Engineer: A histidine sits in a loop of bacterial ribose 5-phosphate isomerase B, between a strand and a helix, and this minibinder is modelled against that patch.

The target is: MRVAIGADHAGFALKRELAAYVRSLNHEVLDLGTHTEDPVDYTDYAEAAGRAILEGRSERGLLICGSGVGACVAANKLPGIRAGLCHDPYSARQGVEHDDMNVLVLGARVIGPALAQELVRIYLQASFSREERHRRRLEKVKALEKRFSPSSTLLTVER

The starting binder is: SRGLSPAERFAEAARIARESERRAKTEKSRREFREMAERSRQVAEAARRDPGLRISSEDESIYSYLKLLARIQ

Modelled complex:
């Protein structure tokens, strides 16, 4: 599949390793940067990964930052993005199978490259289960997202 | 991006890469942007000659990264 990969400066080195690993698994990589160790804002790269998915340039995303917490929060602000910060095999698999997670987020200061590769492999191998209970819960997540959209008339103030 | 041909996208990418080269603070970064500018120019030319040209994931990566840089400036 096509995988969008982004990182801030803290995740830069791990991103390079994971991009090569993802290619070795016969996936295509859309490498969004960063490409230097110079400080950048993680929010820009989270947005870029989300846009790649929403615009149909990639099926899934991978974000690598220092802890990954902020990038995960930022990615989830984009409607249609379901990002998970997963540092264990169970969460990396279950997030896809049950919740249709489309962005995996990792902290380069939290895990090493061997575990990161294993989590990425598990994440990319997993598919949404499509069981009715998981589909129903996913539809509730999508409905929640739509109700709080900025285009909602509830956000319009006459005076 | 939206509404732009591949040739137009990569011509824009080449311009952004040249601007990024001028702003780069290290020789390594300048060289990398120079290489992106050259590659983007080549892709733009190829796309003009073949409007059905499939753009590689490597070239899409160059375009997406450069557009990101232009957006945050």

How do they meet?

Analyst: Every structure and binding effect here is computed, not measured. The binder's third helix lies across the site. Its Tyr65 rests against that histidine, target His35, while its Ser61 and Ser64 face the strand and its Leu68 and Ile72 face the helix.

Engineer: Would you expect alanine in place of Arg31 to help the binder engage?

Analyst: No, predicted engagement seems unaffected. Neither side chain at this second-helix position keeps a target contact, so the starting design remains the baseline.

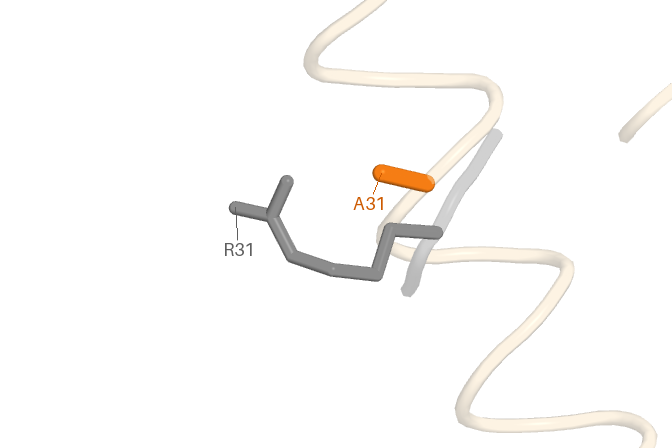
Alanine in place of binder Arg31, with the old side chain gray and the new orange; target residues, otherwise blue, are too distant to appear. Dashes in these pictures mark polar contacts in a single prediction; the text follows the consensus of the predictions, so the two can differ.

Engineer: Would leucine in place of Met36 be a step backward?

Analyst: Yes, predicted binding worsens sharply. The methionine, on the second helix, only grazes target His35, yet the leucine candidate cannot be placed reliably. So light a contact doesn't explain the loss.

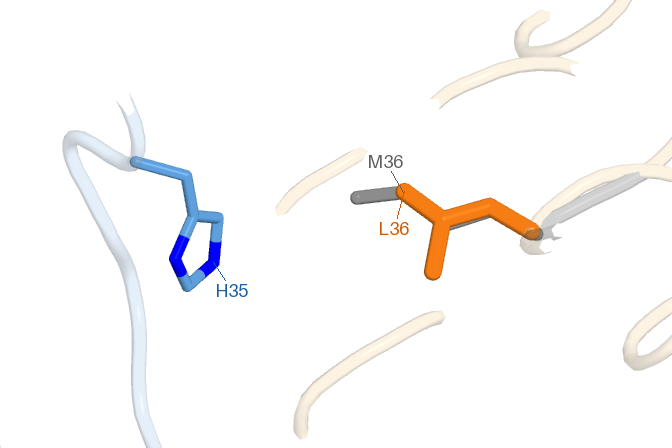
Leucine in place of Met36, overlaid on the baseline pose near target His35.

Engineer: Does glutamate in place of Leu68 make a weaker or stronger partner?

Analyst: Much weaker, by prediction. The leucine nestles against target Asp44, Tyr45 and Ala48, and with glutamate no convincing arrangement emerges. A negative charge is probably unwelcome beside that aspartate and on those nonpolar surfaces.

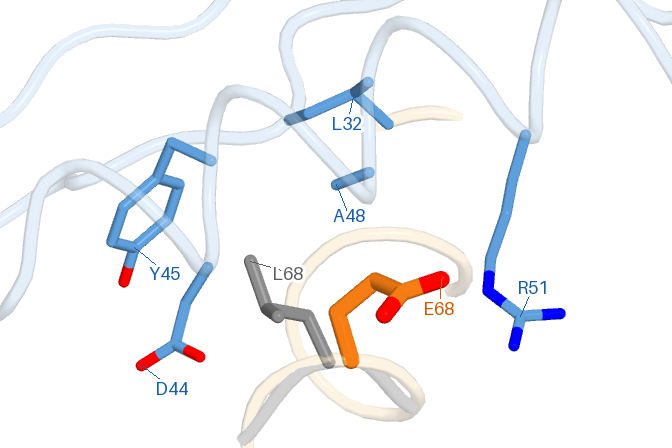
Glutamate in place of Leu68, with target Asp44, Tyr45 and Ala48.

Engineer: Is phenylalanine in place of Leu68 better, worse or the same as the baseline?

Analyst: Far worse, as modelled, with no dependable pose. Phenylalanine is hydrophobic too, which suggests that leucine's size and shape matter against the target helix.

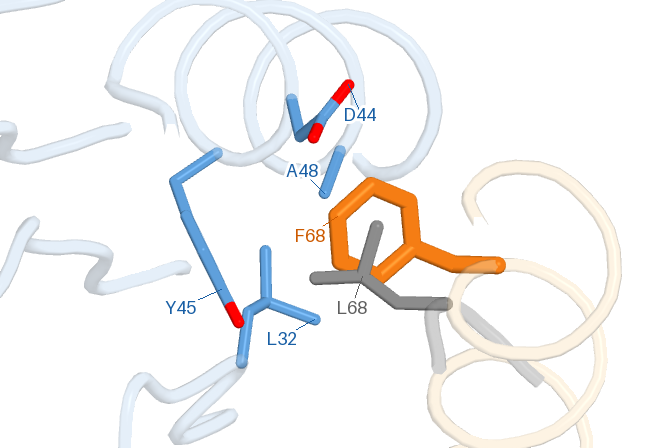
Phenylalanine in place of Leu68, with target Leu32, Asp44, Tyr45 and Ala48.

Engineer: Would proline in place of Glu32, phenylalanine in place of Met36 and threonine in place of Glu60 help together?

Analyst: No, they are expected to hinder engagement badly. The originals only brush target His35, Thr36 and Leu30, but the candidate has no clear placement. Proline may disrupt the second helix, though the blame can't be assigned to one mutation.

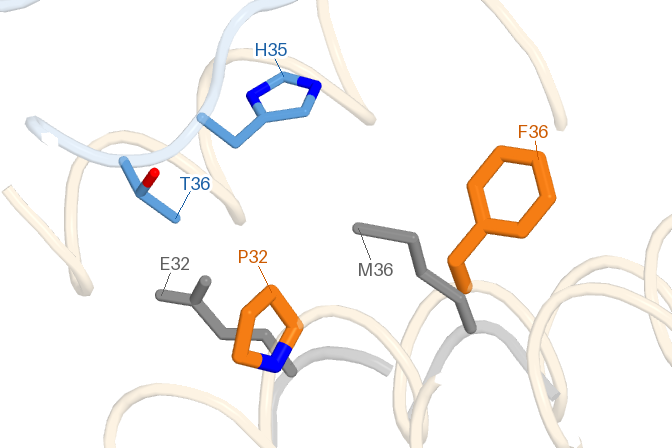
Phenylalanine in place of Met36 and proline in place of Glu32, overlaid on the baseline pose near target His35 and Thr36.

Engineer: Would phenylalanine in place of Leu69 set the binder back?

Analyst: Yes, a long way in the predictions. This third-helix leucine hardly reaches target Tyr45, and the pose becomes uncertain without it. The ring might crowd its neighbours, but the contacts don't establish that.

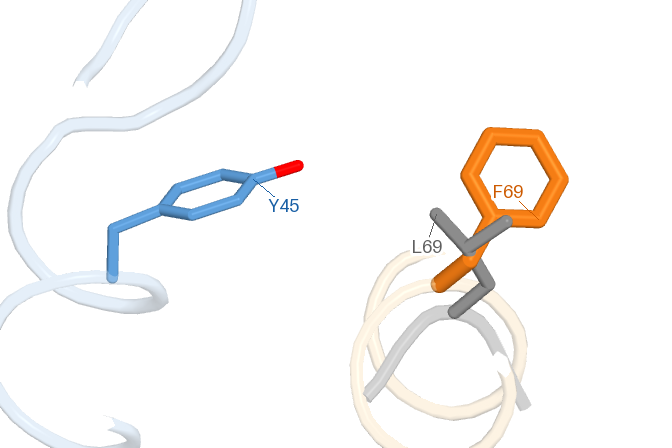
Phenylalanine in place of Leu69, overlaid on the baseline pose beside target Tyr45.

Engineer: Is the candidate with lysine in place of Tyr65 weaker or stronger?

Analyst: Far weaker, the predictions suggest. The tyrosine covers target Leu32, Gly33 and His35, whereas the lysine candidate finds no settled position. A flexible, charged chain probably can't replace a broad ring against this loop.

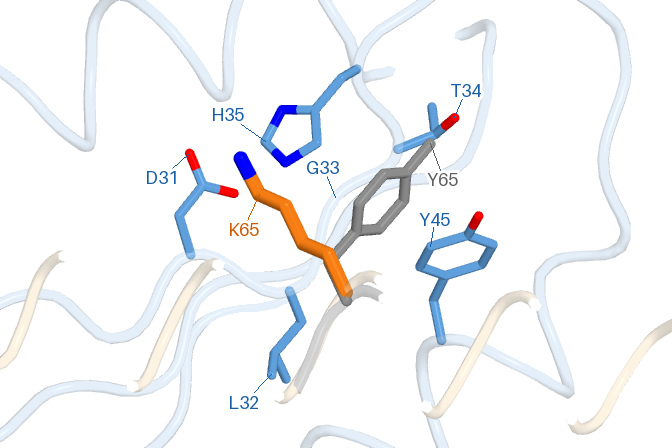
Lysine in place of Tyr65, overlaid on the baseline pose with target Leu32, Gly33, His35 and Tyr45.

Engineer: How do aspartate in place of Glu60, methionine in place of Leu69 and threonine in place of Ile72 jointly compare with the baseline?

Analyst: Predicted binding is worse. Binder Asp60 gains a salt bridge to target Arg2 and packing on Leu30, and other contacts form nearby. Binder Thr72 still meets target Asp44, but Met69 has no lasting contact and Tyr65 loses target Gly33. The losses may outweigh the gains, though no mutation is isolated. The starting design is still the baseline.

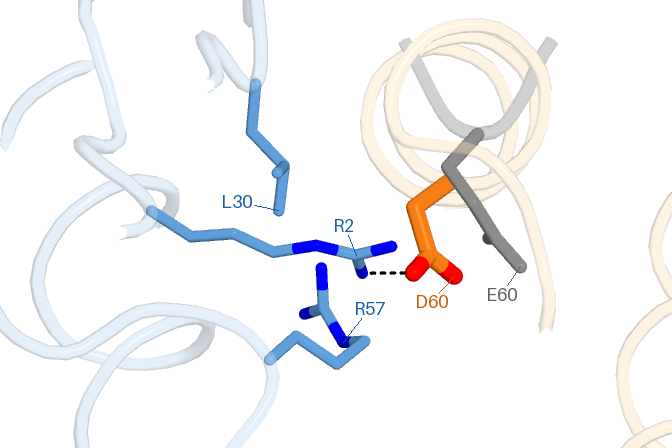
Aspartate in place of Glu60, with target Arg2, Leu30 and Arg57.

Engineer: Would you expect tyrosine in place of Ser64 to help?

Analyst: Yes, it is predicted to help. The serine touches target Leu30 and hydrogen-bonds to Arg57. Tyrosine gives up that bond and lies against both, its ring plausibly offering more surface to the leucine and the long arginine. Binder Ser29 and Met36 also settle onto target Thr36 and His35, respectively. This becomes the baseline.

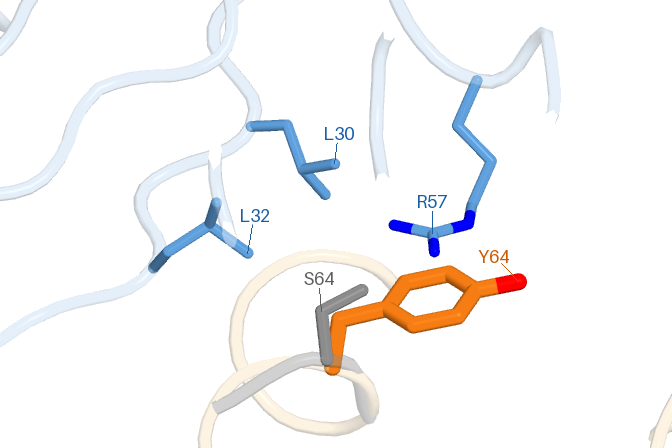
Tyrosine in place of Ser64, with target Leu30, Leu32 and Arg57.

Engineer: Would valine in place of Glu32 be a step backward?

Analyst: No, a predicted step forward. The glutamate only skims target His35 and Thr36, while valine sits against Thr36. A compact nonpolar side chain likely suits the threonine's methyl group. Val32 joins Tyr64 in the baseline.

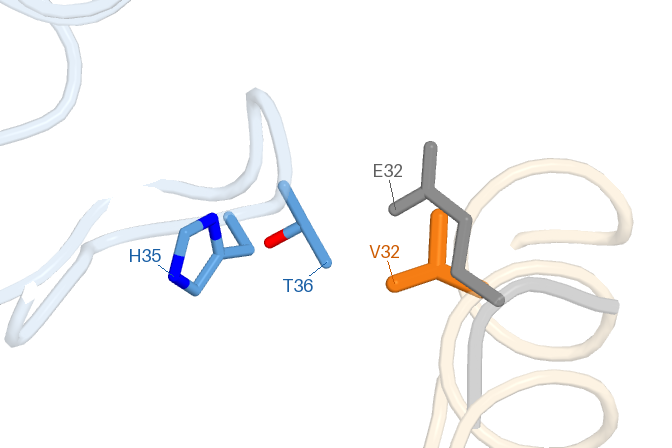
Valine in place of Glu32, with target His35 and Thr36.

Engineer: Does lysine in place of Ala70 give a weaker or stronger partner?

Analyst: Apparently neither, as computed. Although on the third helix, this position holds no contact with the target in either form. The alanine stays.

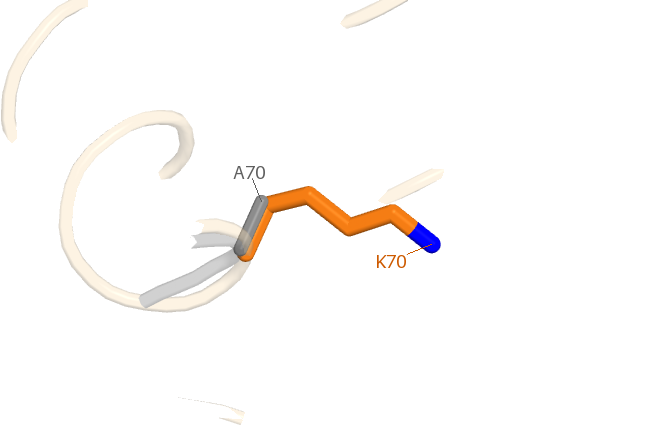
Lysine in place of Ala70, with no target residue near enough to show.

Engineer: Is a candidate with methionine in place of Ser61 and tyrosines in place of Leu68 and Leu69 better, worse or the same?

Analyst: Much worse in the predictions, with no trustworthy pose. Binder Ser61 hydrogen-bonds to the backbone of target Val29 and Asp31, which methionine's side chain can't reproduce. The tyrosines also add bulk near target Tyr45. Any of these could be responsible.

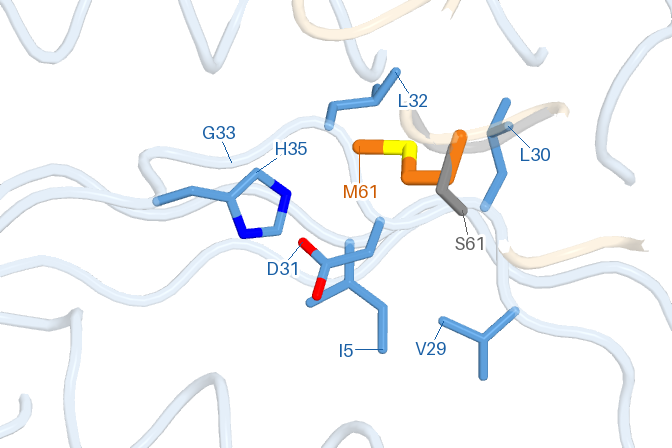
Methionine in place of Ser61, overlaid on the baseline pose with target Val29, Leu30 and Asp31.

Engineer: Would aspartate in place of Ser29, lysine in place of Leu68 and valine in place of Ile72 aid engagement?

Analyst: No, modelled engagement suffers greatly. In the baseline, binder Ser29 hydrogen-bonds to target Asp38, Leu68 meets target Tyr45 and Ala48, and Ile72 meets target Asp44. The candidate has no reliable placement. Aspartate may repel Asp38, and lysine may spoil the leucine's fit, but the effects can't be separated.

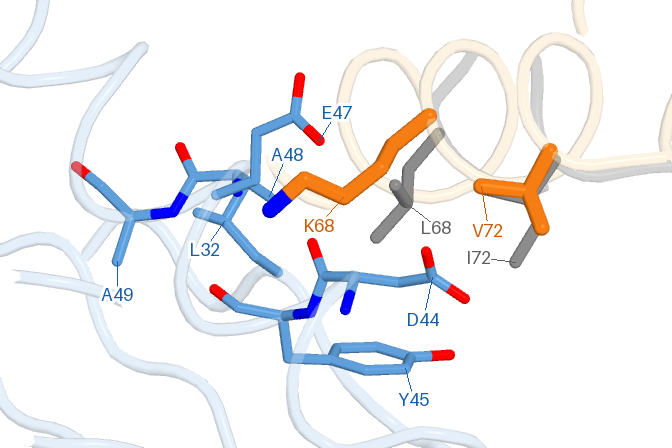
Lysine in place of Leu68 and valine in place of Ile72, overlaid on the baseline pose with target Asp44, Tyr45 and Ala48.

Engineer: On the current baseline, would alanine in place of Arg31 be a step backward?

Analyst: No, the prediction is more like standing still. Again neither residue keeps a target contact, and the arginine stays.

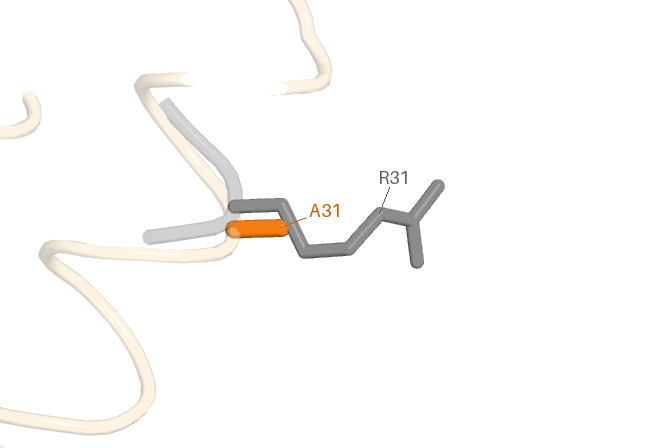
Alanine in place of Arg31, with no target residue in range.

Engineer: With serine in place of Thr26, histidine in place of Met36 and valine in place of Ser57, is the binder weaker or stronger?

Analyst: Stronger, it appears from the predictions. On the third helix, Ser57 scarcely reaches target Val29, whereas Val57 presses against target Arg2, Glu28 and Leu30, probably using their hydrocarbon portions. Binder His36 replaces methionine's packing with a hydrogen bond to target His35. Ser26, in a binder loop, just brushes target Asp38, as the threonine does.

Elsewhere, binder Val32 reaches target His35, and Tyr65 gains a hydrogen bond to that histidine's backbone and contact with target Tyr45, while Tyr64 leaves target Leu30. All three mutations enter the baseline, and none can take sole credit.

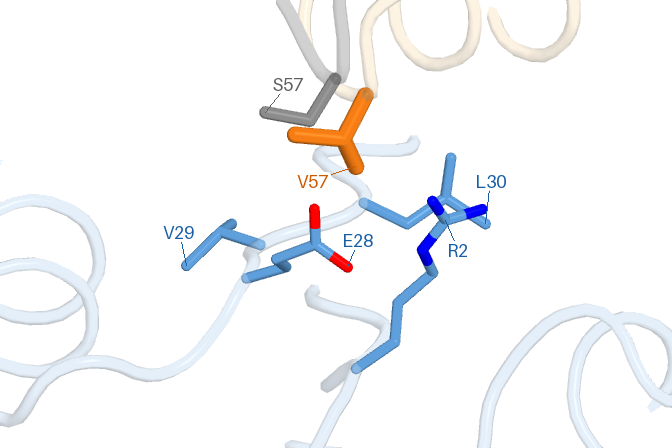
Valine in place of Ser57, with target Arg2, Glu28, Val29 and Leu30.

Engineer: Is alanine in place of Glu60 better, worse or the same?

Analyst: About the same, as predicted. Both side chains merely graze target Leu30 from the third helix, so little seems at stake. The glutamate stays.

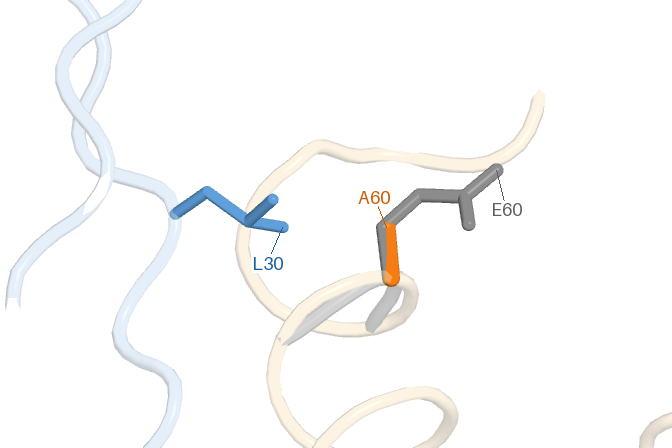
Alanine in place of Glu60, beside target Leu30.

Engineer: Would you expect tyrosine in place of Val32 to help?

Analyst: No, it is predicted to hinder binding severely. Valine contacts target His35 and Thr36, but tyrosine keeps only His35. Binder His36 loses its hydrogen bond and Val57 loses target Arg2 and Leu30, although binder Ser61 picks up Leu30. The large ring may shift the binder out of position, and the valine is retained.

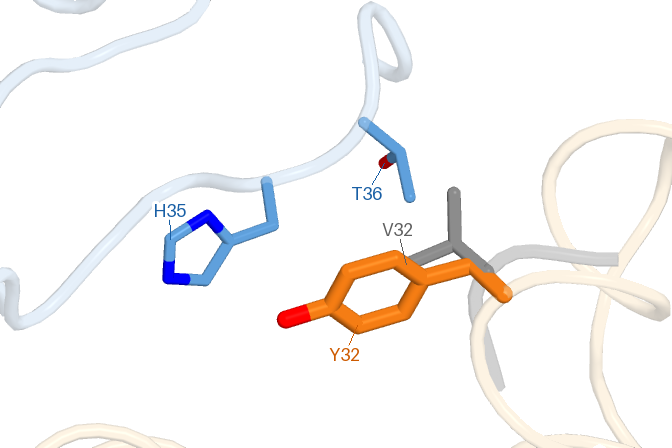
Tyrosine in place of Val32, with target His35 and Thr36.

Engineer: Which design comes out best overall?

Analyst: The one carrying Ser26, Val32, His36, Val57 and Tyr64. It is predicted to bind far better than the start, with a confidently modelled interface.

Its sequence is: SRGLSPAERFAEAARIARESERRAKSEKSRRVFREHAERSRQVAEAARRDPGLRISVEDESIYYYLKLLARIQ

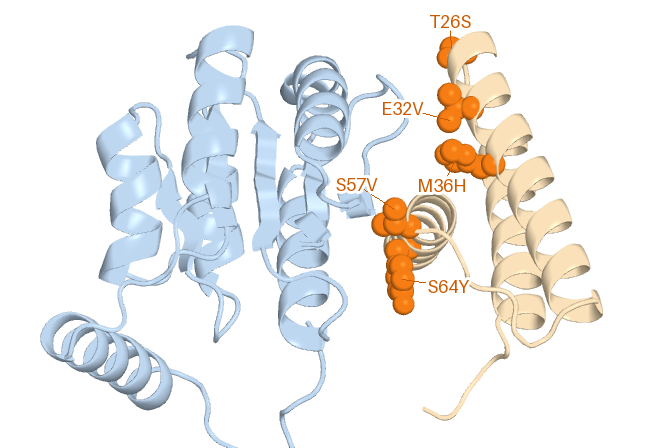
The final complex, with the target pale blue, the binder pale orange and side chains that differ from the start as orange spheres.

Engineer: So what does this target want from a binder?

Analyst: On the third helix, the predictions favor a small hydrogen-bonding Ser61 at target Asp31, an aromatic Tyr64 against target Arg57, Tyr65 across the histidine's loop, and Leu68 on target Tyr45 and Ala48. On the second helix, they favor compact Val32 at target Thr36, with Ser29 bonding to target Asp38 and Lys28 pairing with target Glu37. Nonpolar Val57 and hydrogen-bonding His36 also look useful, though they are supported only as part of a group.

The predictions argue against charge or aromatic bulk at binder position 68, lysine at 65, a large ring at 32 or 69, and leucine at 36. Even lightly touching positions can be sensitive, while the mutations at 31 and 70, which make no lasting contact, change little.